Biochemist: What is the target, and which part of it matters here?

Structural biologist: It is D-dopachrome decarboxylase from the lancelet Branchiostoma floridae, possibly just one domain of it. The site combines helical residues, Asp53 to Met61 and Lys113 to Gln122, with the loop from Lys123 to Tyr128. It is rich in lysine, with acidic residues and greasy patches between. Every structure and every binding outcome we discuss is a computer prediction; none has been measured.

Biochemist: The binder is an antibody Fv, with H: for the heavy chain and L: for the light, numbered sequentially along each chain. Here are the sequences.
Target sequence: MKWNSFPMSLWHVGRSLSLAGVLQCRPFSICKPARMPIVHIKTNLTQDQISDDFIKDTVKMVSGQVGKAESRVVVHVDAGQRMYLAGFDPFLLFEISDIGTLEQEADREKYTKAFFDFRVSQKLPVKYERIEVVFHRLPANEVGQKGTLRSNIVI
Starting sequences: VH: EVKLEESGGGLVQAGGSMKLSCVASGFTFGFISDNWVRQSPEKGLEWVAEIKDKYSRYATHYAESVKGRFSISRDDSRSTVYLQMNNLRAEDTGIYYCTRTFIKGLEYYSYWGQGTSVTVSS VL: DIVLTQSPASLAVSPGQRATISCRPSESLDNYGYILFNWFQQKPGQPPKLLIYAESNRASGVPARFTGSGSGTDFSLNIHPMEEDDIAMYFCQQDTTLPITFGGGTKLEIK

Predicted complex (target, then binder):
């Protein structure tokens, strides 16, 4: 669909495409459906070291990277965890789960760099070699939302 | 390449107020921190204030010596960073630099303007 | 606050020789993760210019004769071979934790 390449005033609202060969573009089903990333942060840093501001900043960073609205980004932090990697020094694990935005290796590499830069910008006391990023690519038929599977929801 | 140009310095009496401006040009990417750093013979280089970009919700931080008296802000539409200085003291005298630092791909960038002179007379 | 003790305060070096500037933080920086320990050059009438970031990485356009090294509690800037264009003030900086702090500076001159 090409209506993002035109001013909306050049096209009637409600133009839609259907499988019956009628060119229709439903208002809610634009060509780039939104997806909901879940960011799970696991760390042996204490709760006092992981502020609410850090959580809000994570939402903005991930929203900007994957191109989804901030209201769709979920951040879950498990601070104060027992974690071991050649000792108990600070360790930071980012796990990002999403539908459709994690499929390309080039994108995952870009996101990895962003998470590492983010940790530096936030001045977290974790050495760069003690940070890991894990990507969970989710098919829409494995995510439940609005009482059904995400694959059944036209967005 | 980032270029920064400060303005607004000059002579001011102790207890007075002054507003510095810094116009930024050139492209910037990554996580941005804009700062004011001052330089004097007595104290050398001294960090004054920080304002972060929109990805850190424009968070601000201040050196203890200026907290409550100085306010940093930015106007993205004018590509300008400001430092409002109130209740100025003789020890605030110095050259004030606007700096932009950012992180991209674990590379660190630090750009400095030419500075603007602030003299606080007693 | 992390105090950076820079030495010597003044250094005179013959062209072609090695200049070494030391900077010691008041506490180990190893516990702060990614260590943004930086070196700046300031020529007369100019602002500071970034030379070295994150301990040992040269900023873009900085000649290979500038090298940074160190760990935790002891950092150094090496200039070899020394050139007349290198006459300047040199400052270390930590940008690892707030407040950002600087060393007192080293004046580098031709011997």
């Amino acid at each position: 669909m090409k209506w993002n390449s035109f001013p909306m005033s050049l096209w009637h609202v409600g133009r839609s495409l259907s499988l019956a060969g009628v060119l229709q573009c439903r208002p809610f089903s634009i060509c780039k459906p939104a997806r909901m990333p879940i960011v799970h942060i696991k760390t042996n840093l204490t709760q006092d070291q992981i502020s609410d501001d850090f959580i809000k900043d994570t939402v903005k960073m991930v929203s900007g990277q994957v191109g989804k609205a901030e209201s769709r980004v979920v951040v879950h932090v498990d601070a104060g965890q027992r974690m071991y990697l050649a000792g108990f020094d600070p360790f930071l694990l980012f796990e990002i789960s999403d539908i459709g935005t994690l499929e390309q290796e080039a994108d995952r590499e870009k996101y990895t760099k962003a998470f590492f830069d983010f940790r530096v910008s936030q001045k977290l006391p974790v050495k760069y070699e003690r940070i890991e990023v894990v990507f969970h690519r989710l098919p829409a038929n494995e995510v439940g939302q609005k009482g059904t599977l995400r694959s059944n929801i036209v967005i | 390449e980032v270029k920064l140009e400060e303005s607004g310095g000059g002579l001011v009496q102790a207890g007075g107020s002054m507003k510095l401006s810094c116009v930024a040009s050139g492209f910037t990417f990554g996580f941005i921190s804009d700062n004011w750093v001052r330089q004097s013979p007595e104290k050398g280089l001294e960090w004054v204030a920080e304002i972060k970009d929109k990805y850190s919700r424009y968070a601000t931080h201040y050196a203890e010596s200026v907290k409550g008296r100085f306010s940093i802000s930015r106007d993205d539409s004018r590509s300008t960073v400001y430092l409002q200085m109130n209740n100025l003291r003789a020890e605030d005298t110095g050259i004030y630099y606007c700096t932009r630092t950012f992180i991209k791909g674990l590379e660190y960038y630090s750009y400095w303007g030419q500075g603007t002179s602030v003299t606080v007379s007693s | 606050d992390i105090v950076l003790t820079q030495s010597p305060a003044s250094l005179a070096v013959s062209p072609g020789q090695r200049a070494t500037i030391s900077c010691r933080p008041s506490e180990s920086l190893d516990n702060y993760g990614y260590i943004l320990f930086n070196w700046f050059q300031q020529k007369p009438g100019q602002p500071p210019k970034l030379l070295i970031y994150a301990e040992s990485n040269r900023a873009s356009g900085v000649p290979a004769r500038f090298t940074g090294s160190g760990s935790g509690t002891d950092f150094s800037l090496n200039i070899h071979p020394m050139e007349e264009d290198d006459i300047a003030m040199y400052f270390c900086q930590q940008d690892t934790t707030l407040p950002i702090t600087f060393g007192g500076g080293t004046k580098l001159e031709i011997k």

Biochemist: Round 1 swaps H:R57K in CDR-H2. Is predicted binding to the target enhanced?

Structural biologist: The starting design, our first template, has no reliable placement, so Arg57's contacts are unknown. The prediction is no, diminished, and Arg57 stays. Lys57 has no dependable placement either. Both side chains are positive, so charge alone doesn't explain the loss; arginine's greater capacity for hydrogen bonds may matter.

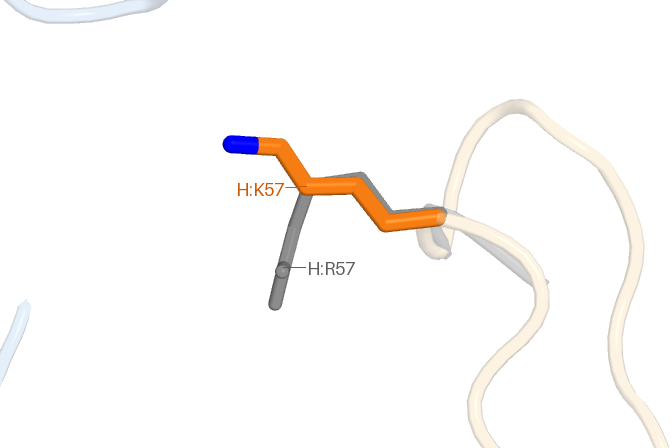
H:R57K with the old binder laid onto the new pose, the old side chain gray and the new one orange; no target residue, which would be blue, is close enough to be drawn. The close-ups each come from a single predicted structure, whose polar contacts are dashed; some don't hold up in repeat predictions, and the text doesn't count them.

Biochemist: Round 2 swaps H:I103L in CDR-H3. How does that alter the way the binder is predicted to recognise the target?

Structural biologist: Ile103's contacts are equally unknown in this template. Predicted recognition worsens, so isoleucine stays. Leu103 gives no trustworthy pose, and the contacts can't explain the result. The two side chains are equally greasy, so the difference may lie in shape.

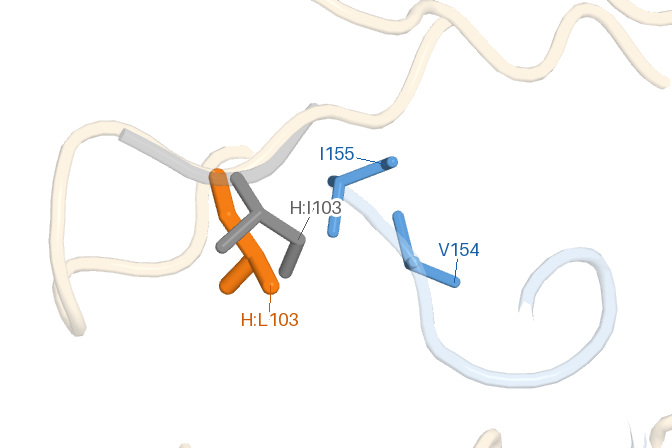
H:I103L with the old binder laid onto the new pose, and target residues Val154 and Ile155.

Biochemist: Round 3 swaps H:K54S in CDR-H2. Would it be worth keeping for binding purposes?

Structural biologist: Lys54 also starts without a known contact. Yes, binding is predicted to improve, and Ser54 enters the template. It makes only slight contact with the target's Lys60. Removing a positive charge near that lysine probably eases repulsion.

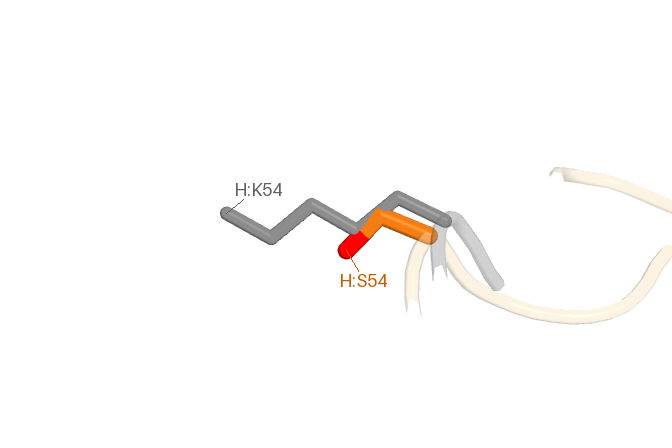
H:K54S, with no target residue close enough to be drawn.

Biochemist: Round 4 pairs H:Y55F with L:G33L. Would that disrupt binding?

Structural biologist: In the template, H:Tyr55 packs against Met61, while L:Gly33 lightly meets Arg119, Pro125, Val126 and Lys127. Yes, binding is predicted to be badly disrupted, and neither swap is kept. The model no longer finds a dependable pose. Leucine may be too bulky where glycine sits against the loop, but the pair was tried together, so the blame can't be assigned.

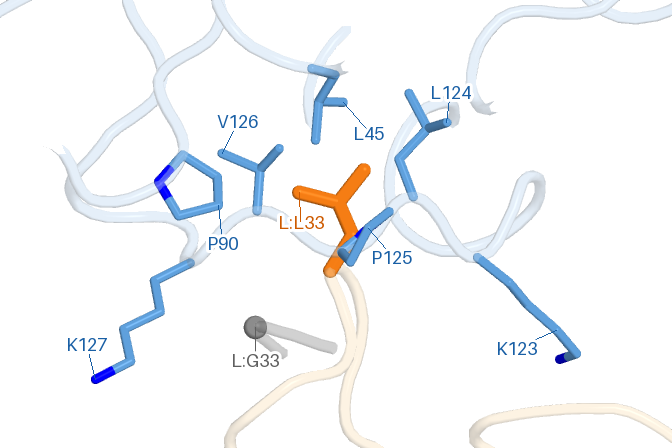
L:G33L laid onto the earlier design's pose, with target residues Leu45, Pro90, Lys123, Leu124, Pro125, Val126 and Lys127.

Biochemist: Round 5 pairs L:D30E with L:D95G. Does it make the predicted association less stable?

Structural biologist: Asp30 sits lightly against Lys127. Asp95 does more: it forms a salt bridge with Lys123, and its backbone hydrogen-bonds to the same lysine. Yes, the association is predicted to become much less stable, so both aspartates stay. No reliable pose remains. Glycine can't supply the negative charge that pairs with Lys123, a likely cause, though the swaps weren't separated.

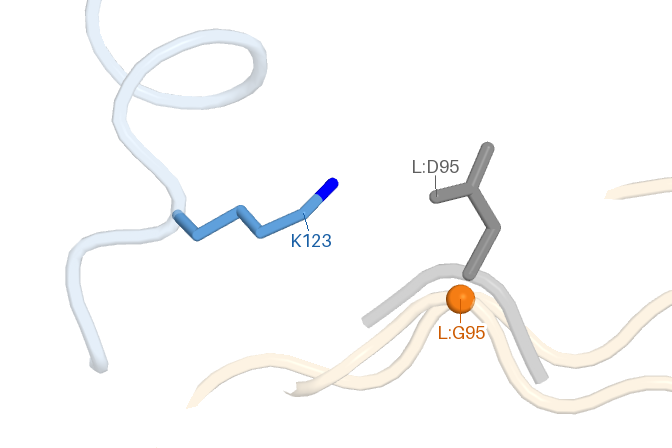
L:D95G laid onto the earlier design's pose, with target residue Lys123.

Biochemist: Round 6 combines H:G105M, L:Y34L and L:L98Y. Would they strengthen how the binder grips the target?

Structural biologist: H:Gly105 makes a backbone hydrogen bond to Asp117, L:Tyr34 packs on Arg119 and Val120, and L:Leu98 just reaches Lys123. Yes, the trio is predicted to strengthen binding, and all three join the template. The pose shifts. Met105 keeps the backbone bond and adds packing on Lys113, Leu34 rests on Val120 and Lys123, and Tyr98 packs on Lys123. Elsewhere, H:Ile103 gains Ser121 and H:Leu106 gains Lys113. The added packing probably helps, but no single swap can claim the gain.

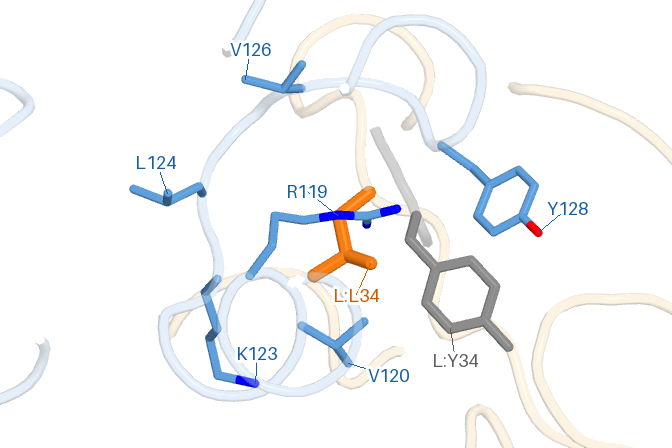
L:Y34L, with target residues Arg119, Val120, Lys123, Leu124, Val126 and Tyr128.

Biochemist: Round 7 combines H:S56D, L:D30G and L:L34I. Is predicted binding enhanced?

Structural biologist: H:Ser56 lightly meets Asp57 and Gln122, L:Asp30 grazes Lys127, and L:Leu34 packs on Val120 and Lys123. The prediction is no, greatly diminished, and the template is unchanged. The variant has no dependable pose. An aspartate at H:56 would place negative charge near the target's Asp57, a plausible problem, but the three effects can't be untangled.

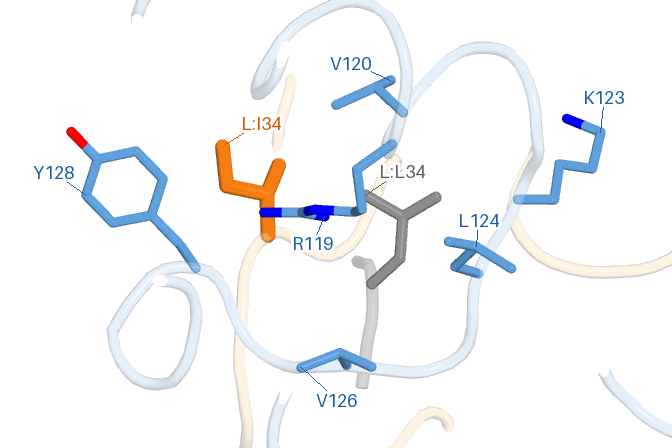
L:L34I laid onto the earlier design's pose, with target residues Arg119, Val120, Lys123, Leu124, Val126 and Tyr128.

Biochemist: Round 8 pairs H:Y55E with L:D30I. How does predicted recognition change?

Structural biologist: H:Tyr55 now packs on Trp3 and Lys60; L:Asp30 still only grazes Lys127. Recognition is predicted to worsen, so neither swap is kept. Glu55 has just loose contacts with Asp57, Lys60 and Met61, and Ile30 still grazes Lys127. H:Leu106 trades Lys113 for Tyr128, while L:Tyr32 packs on Pro125. Losing the aromatic packing at H:55 may outweigh any attraction between Glu55 and Lys60, though L:D30I could contribute.

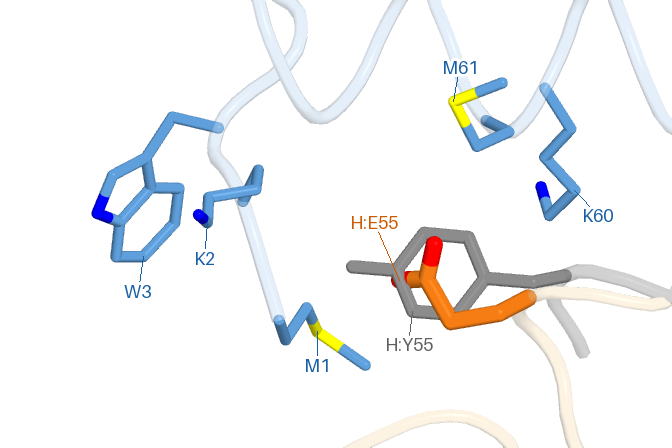
H:Y55E, with target residues Met1, Lys2, Trp3, Lys60 and Met61.

Biochemist: Round 9 swaps H:F102I in CDR-H3. Would it be worth keeping?

Structural biologist: Phe102 has no steady contact with the target. Yes, binding is predicted to improve, and Ile102 enters the template. It has no steady target contact either, so the contacts don't explain the gain. An indirect effect on the loop is possible.

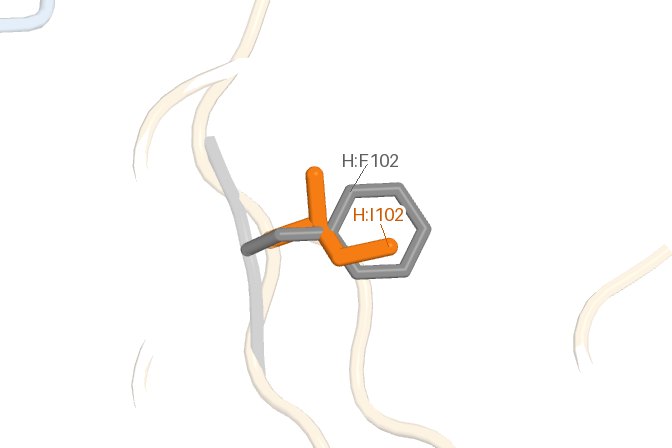
H:F102I, with no target residue close enough to be drawn.

Biochemist: Round 10 swaps L:L34F in CDR-L1. Would it disrupt binding?

Structural biologist: Leu34 packs on Val120 and Lys123. No, predicted binding looks undisturbed, but with no gain the template keeps leucine. Phe34 packs on Arg119 and Lys123, while L:Leu36 loses its packing on Val120. The new contacts may simply offset the lost ones.

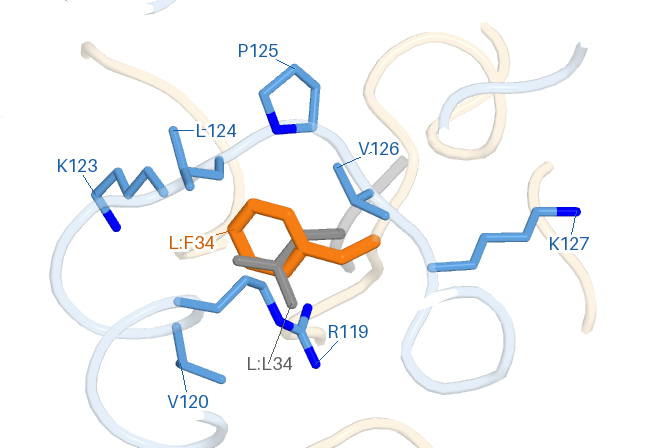
L:L34F, with target residues Arg119, Val120, Lys123, Leu124, Pro125, Val126 and Lys127.

Biochemist: Round 11 tries L:L34E at the same position. Does it make the association less stable?

Structural biologist: The starting contacts are the same, Val120 and Lys123. No, predicted stability is about the same, and leucine stays again. Glu34 forms a salt bridge with Arg119 and still packs on Val120. H:Phe31 gains packing on Ala114, and the backbones of L:Asp30 and L:Gly33 hydrogen-bond to Lys127. Opposite charges suit Glu34 and Arg119, but that may only compensate for the lost packing on Lys123.

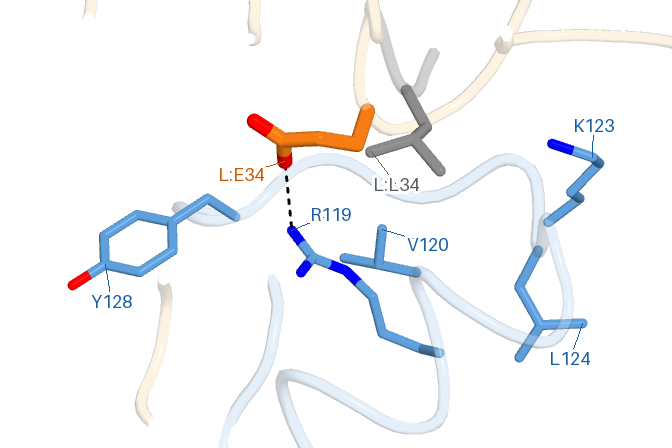
L:L34E, with target residues Arg119, Val120, Lys123, Leu124 and Tyr128.

Biochemist: Round 12 swaps L:G33S. Would it strengthen the grip?

Structural biologist: Gly33 lightly meets Pro125, Val126 and Lys127. No, binding is predicted to stay roughly where it was, so glycine remains. Ser33 hydrogen-bonds through its side chain to the backbone of Pro125 and packs on Pro125 and Val126, but L:Leu34 loses Val120. That loss may cancel the gain.

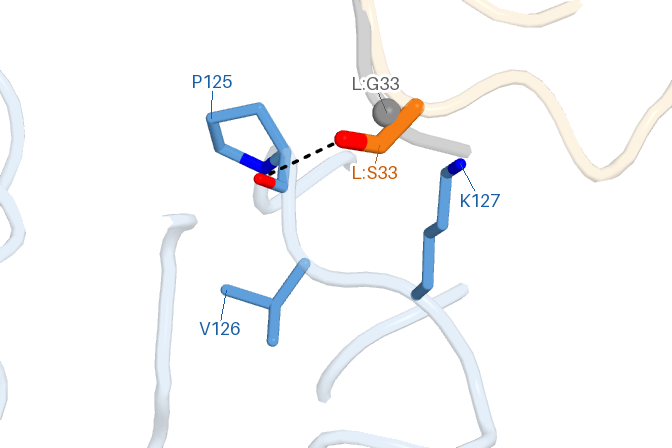
L:G33S, with target residues Pro125, Val126 and Lys127.

Biochemist: Round 13 pairs L:G33I with L:Y98W. Is predicted binding enhanced?

Structural biologist: Gly33 has those same light loop contacts, and Tyr98 packs on Lys123. The prediction is no, severely diminished, and both original residues stay. No reliable pose survives. Isoleucine's bulk at L:33 is a reasonable suspect, but L:Y98W came with it.

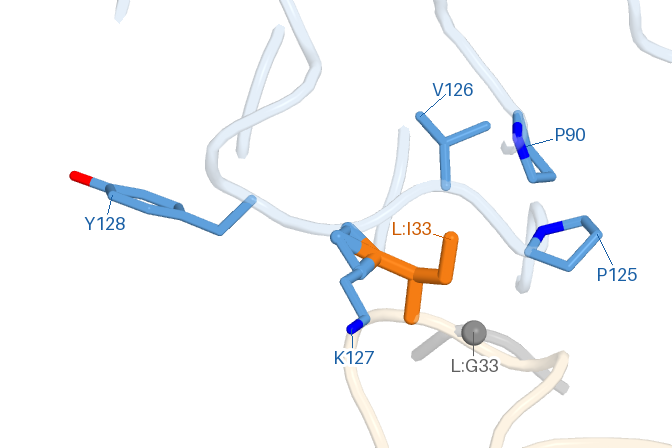
L:G33I, with target residues Pro90, Pro125, Val126, Lys127 and Tyr128.

Biochemist: Round 14 pairs H:Y55I with L:Y32F. How does predicted recognition change?

Structural biologist: H:Tyr55 packs on Lys60, and L:Tyr32 lightly meets Pro125. Recognition is predicted to improve, and both swaps enter the template. Ile55 packs on Met61, and Phe32 makes light contact with Leu124, Pro125 and Val126. Greasy side chains suit those neighbours, which may explain the gain, but the credit is shared.

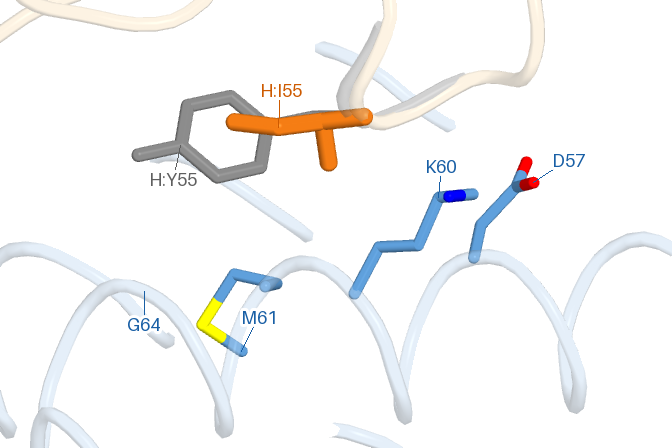
H:Y55I, with target residues Asp57, Lys60, Met61 and Gly64.

Biochemist: Which design is the overall best, then?

Structural biologist: The round 14 design. It is predicted to bind far better than the start, and its modelled interface is confident.
Final sequences: VH: EVKLEESGGGLVQAGGSMKLSCVASGFTFGFISDNWVRQSPEKGLEWVAEIKDSISRYATHYAESVKGRFSISRDDSRSTVYLQMNNLRAEDTGIYYCTRTIIKMLEYYSYWGQGTSVTVSS VL: DIVLTQSPASLAVSPGQRATISCRPSESLDNFGLILFNWFQQKPGQPPKLLIYAESNRASGVPARFTGSGSGTDFSLNIHPMEEDDIAMYFCQQDTTYPITFGGGTKLEIK

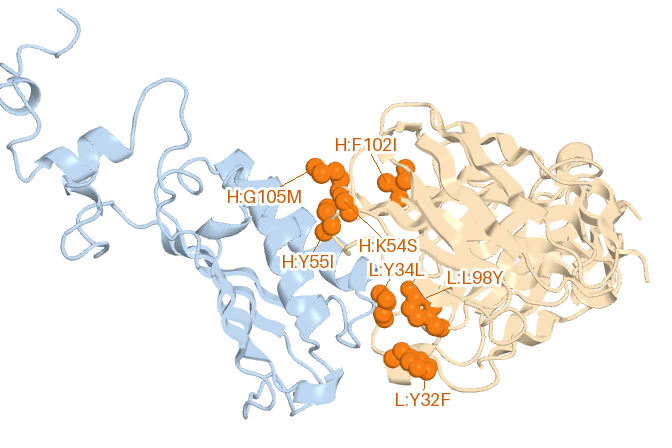
The whole final complex, target pale blue and binder pale orange, with side chains that differ from the start as orange spheres.

Biochemist: So what does this target want from a binder?

Structural biologist: The predictions favor arginine at H:57, where it forms salt bridges with Asp53 and Asp57; lysine did worse. H:Lys52 and H:Ser56 add hydrogen bonds to Ser121's backbone and to Gln122. At H:55, use a side chain that packs on Met61 or Lys60: tyrosine serves, and isoleucine is in the best design. Glutamate there looks poor, though it was tested only alongside another swap.

In CDR-H3, keep isoleucine at H:103, packing on Asp117, Val120 and Ser121, with Met105 and Leu106 over Lys113. H:Phe31 adds greasy contact with Met61 and Phe118.

On the light chain, keep Asp95 for Lys123, with Tyr98 packing beside it. Keep L:33 small: glycine and serine are predicted to do equally well, while leucine and isoleucine appeared only in failing pairs. L:34 is forgiving, since leucine, phenylalanine and glutamate come out alike.

Avoid extra positive charge at H:54, where serine beat lysine. Be wary, with less certainty, of acid near Asp57 and of bulk at L:33.